The binder covered a mixed surface on a HIT family protein from Heimdallarchaeum: a largely hydrophobic patch between two helices and a strand, bordered by polar and acidic loops. It was a helical minibinder of 67 residues that lay on this surface mainly through its second helix, with the third alongside.

Target: MGCSWCDLDNSSNYFIYTSEHFNVYLSEDQSLLGRLILVLNRHASSLSDLTSEEIQDFFSNVKIIEKTLAESFGATMFNWSCLMNNSYKEQPCFPHVHWHCRPPYAHDVSFTGQVFSDPDFAHHYNNKRKLTVSSEVQHMIITSIRTSIKNNFTIL

Starting binder: SRIQEIFAKTLRAAWAEAKAAGKTETERKELLNFVIIYLRVEYGDEMDAKETKAVIAKVREVKRQLR

Predicted complex (target, then binder):
């Protein structure tokens, strides 16, 4: 078995959508409501290996995702990071470019009757704090994101 | 397939309309990125892995023709 990111596909329960160059998945950890991951749909081990078209598509995704998370959940701050650490914890390793989008919240957010709190807003993340949600809530988060995307492009 | 033709037709129409409106090539390319995302969200539940690969190939073919 090689790269686990290469094996991940659209049948995942976390799958949200694809662009031309990225697959987008909801993070298993929803301590920050709407946290998601963009995965390059080609195996490349470093950001410096991305093509001009892949770079442009990444920022097209950024524009849509930030608008979508703001509309769906009231997000106002977005931290984007390409953190490769986990790809190197085991040998043999298969680093694959992916981006985390973390939307910290200055106040509690209520979604589907569940309250999401961010006590570390504007500070370092607490790596020990993790929140998994039920599969029903997960599906509702994904549906909200997809609906917002559709609504933003109705003019097309 | 029907979905492939929807993608192709939509991309060609968006490109032609933006060009007629005086959009630069860079602006038109960004528009296509947004249209692709919209279409993948709109039709994604109707596409299995095989159809998805075919749609990706069709999108690349159409983009080559627009240049």
């Amino acid at each position: 078995m090689g790269c686990s990111w290469c094996d991940l596909d659209n049948s995942s329960n976390y799958f949200i959508y694809t662009s031309e160059h990225f697959n987008v998945y909801l993070s298993e950890d929803q301590s920050l409501l709407g946290r998601l991951i963009l995965v390059l749909n080609r195996h490349a081990s470093s950001l410096s290996d991305l093509t001009s078209e892949e770079i442009q598509d990444f920022f097209s995704n950024v524009k849509i995702i930030e608008k979508t998370l703001a509309e769906s959940f009231g997000a106002t701050m977005f931290n984007w990071s390409c953190l490769m650490n986990n790809s190197y914890k085991e040998q043999p390793c298969f680093p694959h470019v992916h981006w985390h989008c973390r939307p910290p919240y200055a106040h509690d957010v209520s979604f589907t009757g569940q309250v999401f709190s961010d006590p570390d807003f504007a500070h370092h993340y607490n790596n020990k704090r993790k929140l998994t949600v039920s599969s029903e809530v997960q599906h509702m988060i994904i549906t909200s994101i997809r609906t917002s995307i559709k609504n933003n492009f109705t003019i097309l | 397939s029907r979905i492939q033709e929807i993608f192709a037709k939509t991309l060609r129409a968006a490109w032609a309309e933006a060009k007629a409106a005086g959009k630069t090539e860079t602006e038109r390319k960004e528009l296509l990125n947004f249209v692709i995302i919209y279409l993948r969200v709109e039709y994604g539940d109707e596409m299995d892995a095989k159809e998805t690969k075919a749609v990706i190939a069709k999108v690349r073919e159409v983009k080559r023709q627009l240049r």

All structures and effects on binding were computed, not measured. Each variant was built on the best design so far, the parent, and compared with it.

## T52→Q and V59→I

On the binder's third helix, T52 grazed target N10 and V59 grazed target E20. Introducing T52→Q and V59→I raised the predicted affinity, and this variant became the parent.

Both new side chains still made only glancing contact. Elsewhere, binder R60 gained a salt bridge to E20, and binder R40 moved its hydrogen bond from the side chain of target T18 to its backbone. The benefit may have been indirect, and neither mutation could be credited alone.

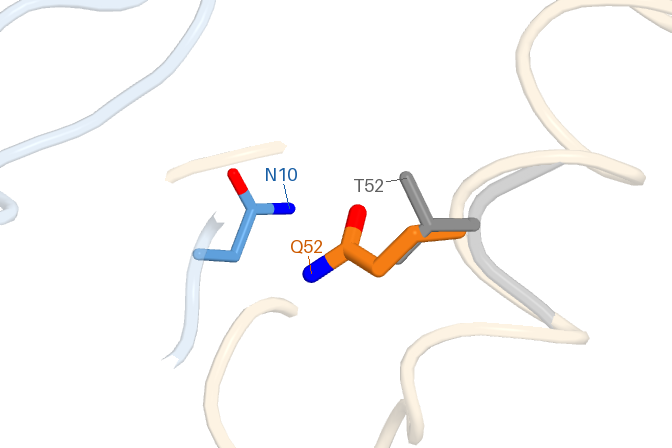
T52→Q beside target N10, with the old side chain in gray, the new one in orange and the target in blue. These views use one predicted model apiece and draw its polar contacts as dashes; the text goes by what most predictions agree on, which may be fewer bonds.

## I37→W and E42→P

On the second helix, I37 nestled against target Y17, S19 and N61, while E42 brushed target K150. The variant carrying I37→W and E42→P was predicted to bind far worse and was dropped.

No reliable bound arrangement emerged. Tryptophan could have overfilled the space around I37, and proline could have disrupted the main binding helix; either might have sufficed.

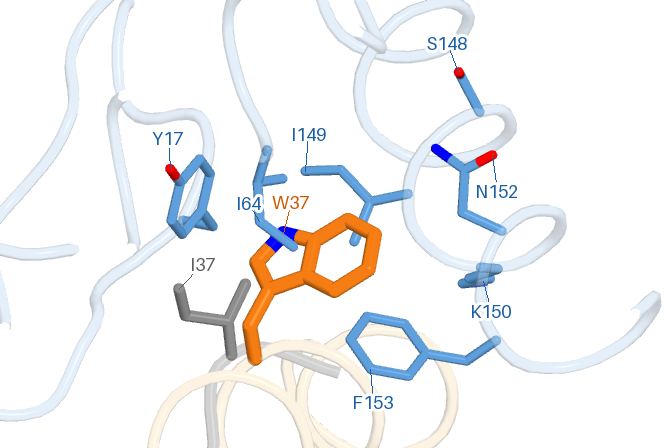
I37→W laid onto the parent's pose, with target residues including Y17, I64, I149 and F153.

## Y38→R and G44→V

Binder Y38 rested against target K150 and F153, and G44, farther along the second helix, had no steady partner. With Y38→R and G44→V, recognition of the target was expected to improve, and both were carried forward.

R38 lay along target I149, K150, F153 and I155 and hydrogen-bonded to the backbone of K150 and F153. V44 reached target F15 and R146. Arginine can cover hydrophobic surface with its stem while its tip donates to carbonyls, and valine supplies carbon where glycine has no side chain. Both plausibly helped, though their shares were not separated.

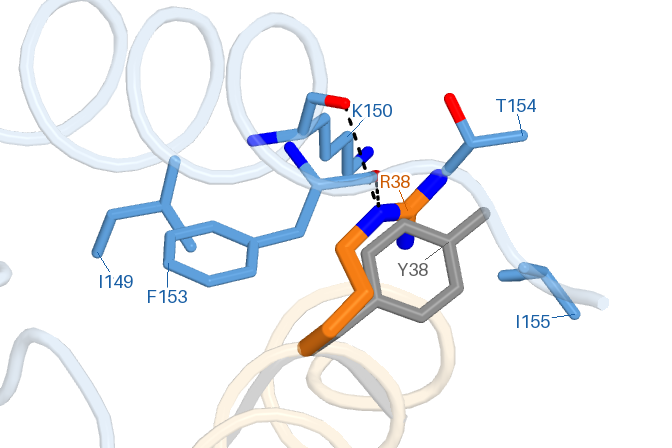
Y38→R with target I149, K150, F153, T154 and I155.

## I37→Y

In the new parent, binder I37 was surrounded by target Y17, S19, N61 and I64. In the prediction, I37→Y appeared severely detrimental to binding, so isoleucine stayed.

The variant could not be placed on the target with any certainty. This mutation came alone, and together with the tryptophan result it suggested a pocket too tight for an aromatic ring.

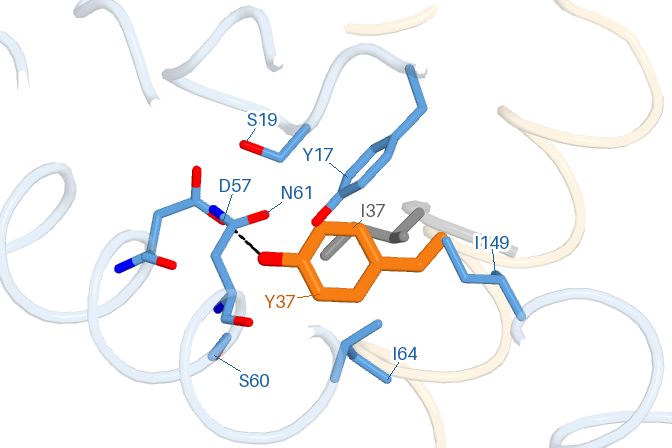
I37→Y among target residues including Y17, S19, N61 and I64.

## R38→N and K63→I

Binder R38 combined hydrophobic contact with backbone hydrogen bonds around target F153, and binder K63, on the third helix, formed a salt bridge with target E20. Introducing R38→N and K63→I sharply lowered the predicted affinity, and the parent stood.

There was no dependable complex to inspect. Asparagine probably lacked arginine's reach, and isoleucine cannot pair with a carboxylate, but the loss could not be assigned to either.

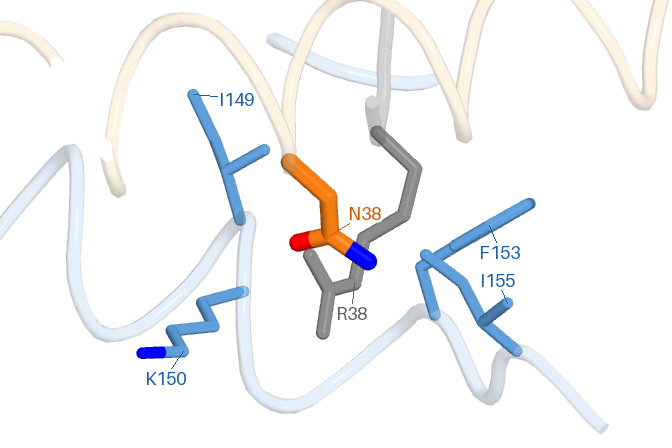
R38→N with target I149, K150, F153 and I155.

## R60→L

From the third helix, binder R60 made a salt bridge with target E20 and a hydrogen bond to H21. The R60→L variant was predicted to bind worse and was set aside.

Leucine only skimmed E20 and replaced neither interaction. This exposed, acidic loop seemed to favor a long, positively charged partner.

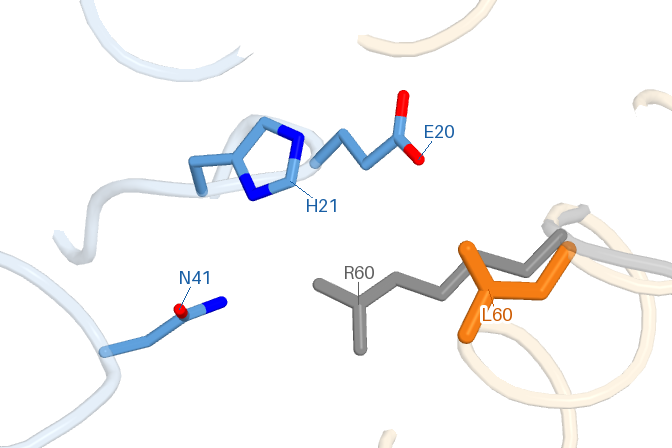
R60→L near target E20, H21 and N41.

## E17→M and V41→Y

Binder E17, on the first helix, just reached target L156, whereas V41, on the second, sat among target Y17, R146, I149 and K150. With E17→M and V41→Y, recognition was expected to deteriorate greatly, and neither was kept.

The binding mode became uncertain. Crowding by tyrosine at the enclosed position was the likelier cause, although the peripheral methionine was not tested separately.

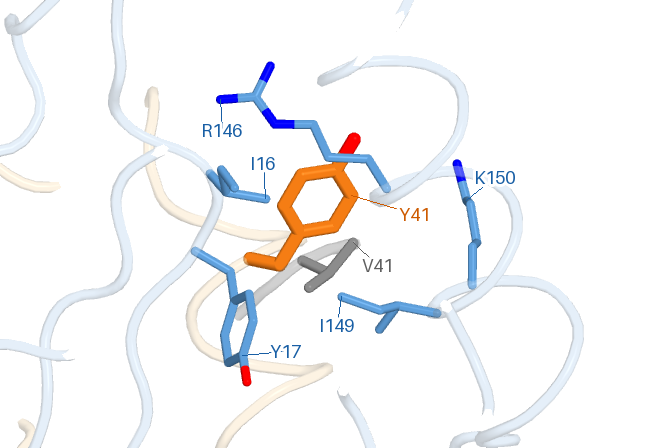
V41→Y with target I16, Y17, R146, I149 and K150.

## L39→I

Binder L39, on the second helix, leaned against target I155. L39→I appeared strongly detrimental to modelled binding and was discarded.

Isoleucine kept only faint contact with I155, which binder T10 and Y43 now touched. Binder R40 gained a salt bridge to target E20 but lost its contact and backbone hydrogen bond with T18, and binder I37 left target N61. Branching closer to the backbone may have shifted how the helix sat, a large consequence for an isomer.

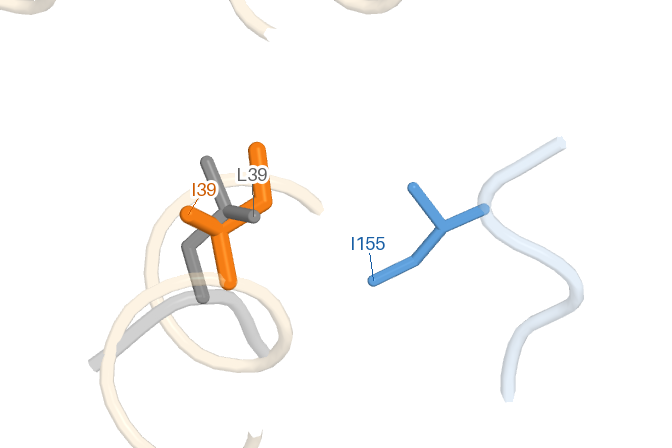
L39→I beside target I155.

## I37→Y and L39→F

Binder I37 still filled the site lined by target Y17, S19, N61 and I64, and L39 still met target I155. Introducing I37→Y and L39→F greatly lowered the predicted affinity, leaving the parent in place.

No trustworthy pose was found. Tyrosine alone had already done this, so the result showed only that phenylalanine did not rescue it.

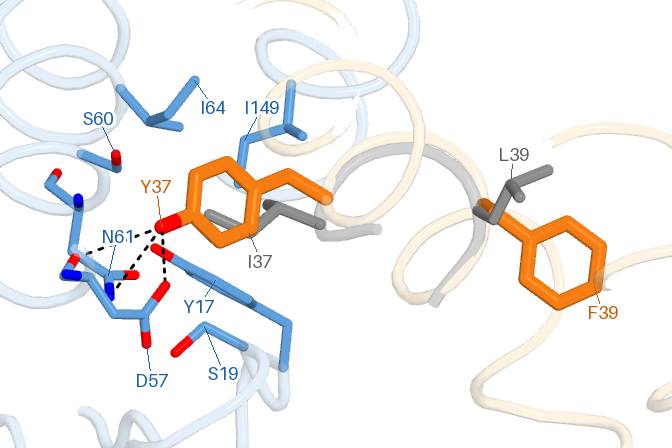
I37→Y and L39→F, with target residues including Y17, S19, N61 and I64.

## E42→F and I56→M

Binder E42 now lay against target I155, and I56, on the third helix, lightly touched target E20 and N41. The variant with E42→F and I56→M was predicted to bind much worse and went no further.

F42 contacted target K150 instead, and M56 settled against E20. Meanwhile the binder lost the R60 salt bridge to E20, the contact of I37 with N61, and a backbone hydrogen bond from M47 to target N10. Such scattered losses suggested that one or both new side chains had displaced the binder.

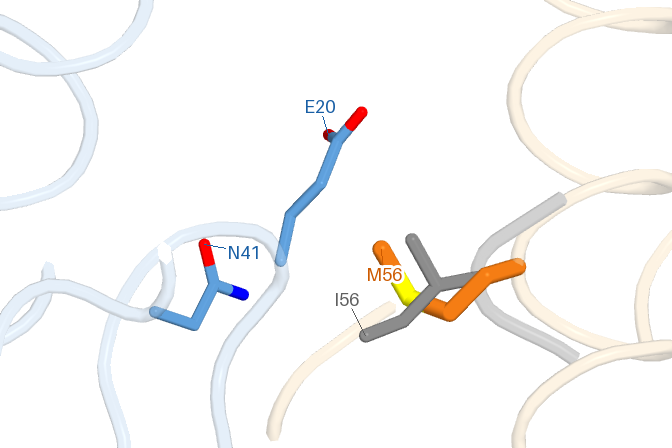
I56→M near target E20 and N41.

## R40→S

Binder R40, on the second helix, lay over target T18 and S19 and hydrogen-bonded to both the side chain and backbone of T18. With R40→S, recognition was expected to improve, and this variant became the parent.

Serine kept the contact with T18 and the bond to its backbone. Binder I36 now reached target S19 and E20, and the backbone of binder D48 bonded to target N10. The smaller residue probably let the surfaces close up while preserving the useful hydrogen bond.

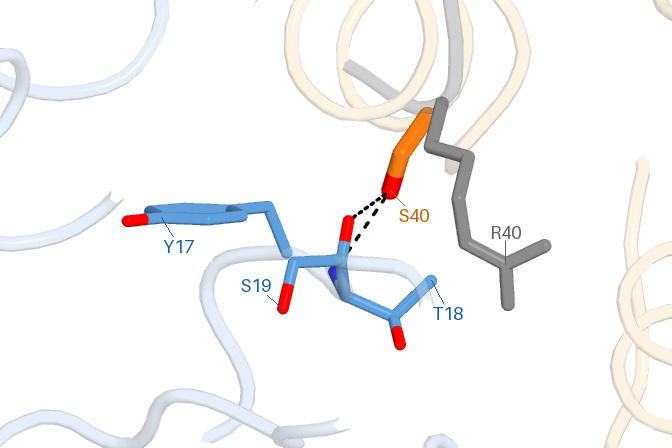
R40→S with target Y17, T18 and S19.

## A49→H

At the start of the third helix, binder A49 touched target D9 and bonded through its backbone to N10. A49→H appeared inconsequential for predicted binding and was not adopted.

Histidine made the same contacts. A main-chain hydrogen bond depends little on the side chain, which likely explained the tolerance.

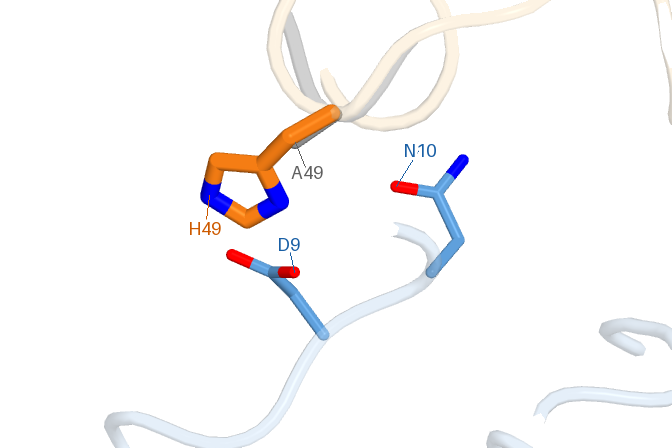
A49→H beside target D9 and N10.

## A49→L

The same alanine, against target D9 and N10, was changed again. Introducing A49→L left the predicted affinity about the same, so alanine remained.

Leucine touched target L8 and N10 but lost the backbone bond. Binder Q52 traded its contact and hydrogen bond with N10 for contact with L8, and binder S40 no longer lay against target T18. New hydrophobic contact may have offset these losses, suggesting an adaptable edge.

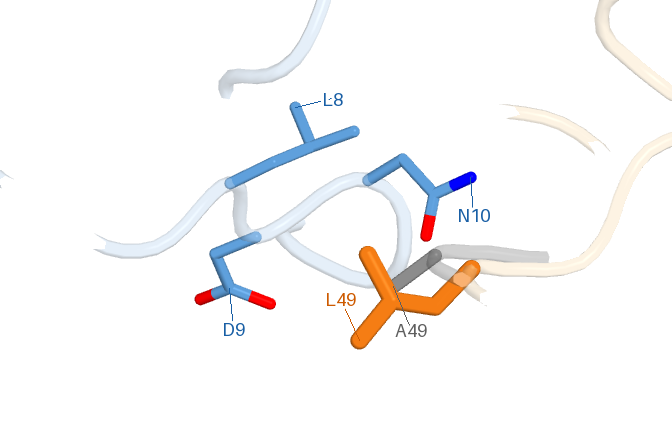
A49→L with target L8, D9 and N10.

## V35→I and I36→V

On the second helix, V35 had no lasting target contact, while I36 lay against target S19 and E20. The variant with V35→I and I36→V was predicted to bind about as well and did not replace the parent.

I35 remained uninvolved. V36 kept S19 but lost E20, against which binder K63 now rested. These conservative changes apparently left the core intact.

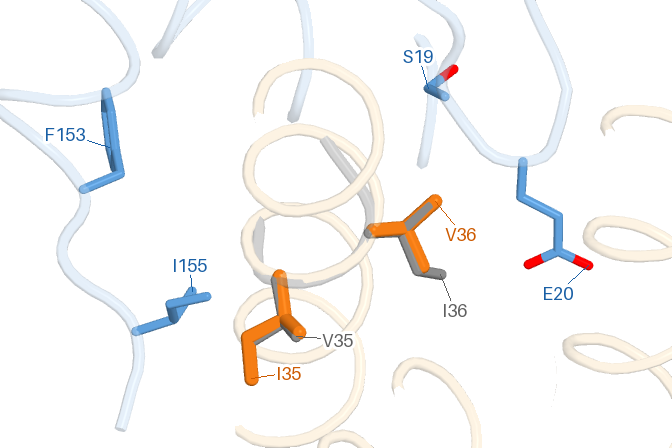
I36→V and V35→I, with target S19, E20, F153 and I155.

## L31→Q and I59→V

Binder L31, on the second helix, made no steady contact, and I59 rested on target E20. With L31→Q and I59→V, recognition was expected to continue essentially unaltered, and the parent was retained.

Q31 stayed out of the interface, V59 still reached E20, and the backbone of binder T26 gained a hydrogen bond to target Q56. Isoleucine's extra carbon at position 59 seemed to matter little in this setting.

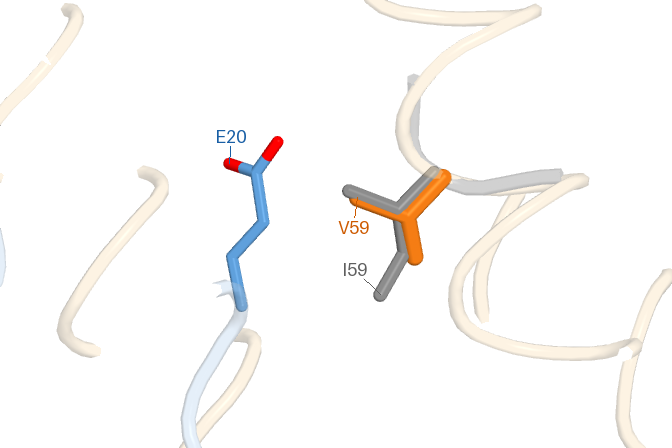
I59→V beside target E20.

## I56→D

Binder I56 by now lay firmly against target E20. I56→D appeared detrimental to predicted binding and was not kept.

Aspartate found no steady partner. Binder Q52 lost its hold on target N10, and binder E30 no longer lay against target K63, although binder K63 gained contact with E20. Placing a carboxylate beside E20 probably added repulsion while removing hydrophobic contact.

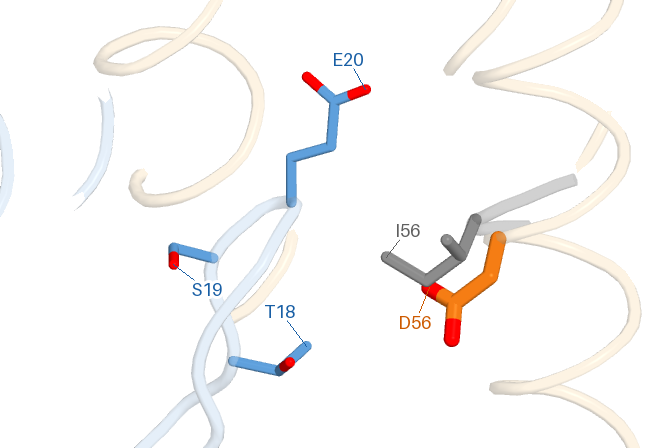
I56→D near target T18, S19 and E20.

## The best design and what the target favors

The best design was the R40→S variant, which also carried Y38→R, G44→V, T52→Q and V59→I. It was predicted to bind far better than the starting binder, with a confidently modelled interface.

Final binder: SRIQEIFAKTLRAAWAEAKAAGKTETERKELLNFVIIRLSVEYVDEMDAKEQKAVIAKIREVKRQLR

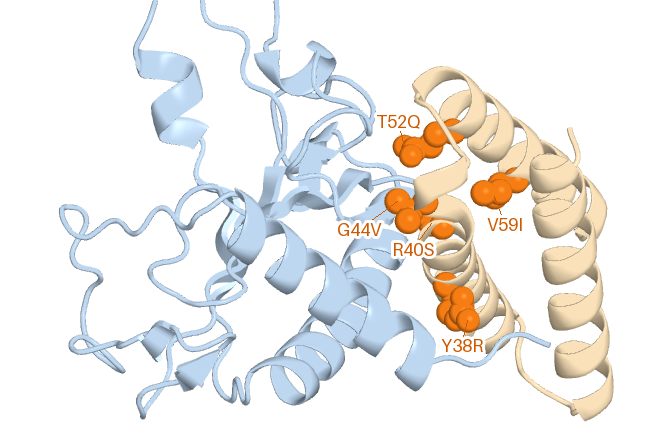
The final complex, with the target in pale blue, the binder in pale orange and the side chains that differ from the start as orange spheres.

The predictions favored a closely fitted second helix. Its core was compact aliphatic residues at binder positions 37 and 41, on either side of target Y17, with leucine at 39 against target I155. Arginine at 38, reaching the backbone of target F153, and valine at 44, against target F15 and R146, were favored as a pair. Position 40 did better with serine than arginine for bonding to the backbone of target T18. Binder E30, N33 and F34 met the target helix bearing S60 and K63, but were never varied.

On the third helix, the predictions favored positive charge facing target E20, most clearly from R60 and probably from K63, with isoleucine at 56. Binder Q52 ended up hydrogen-bonding to target N10 and N23, while positions 31, 35, 36, 49 and 59 tolerated the changes tried. The things to avoid were aromatic bulk at 37 and probably 41, isoleucine at 39, loss of the arginine at 60, and an acidic residue beside target E20.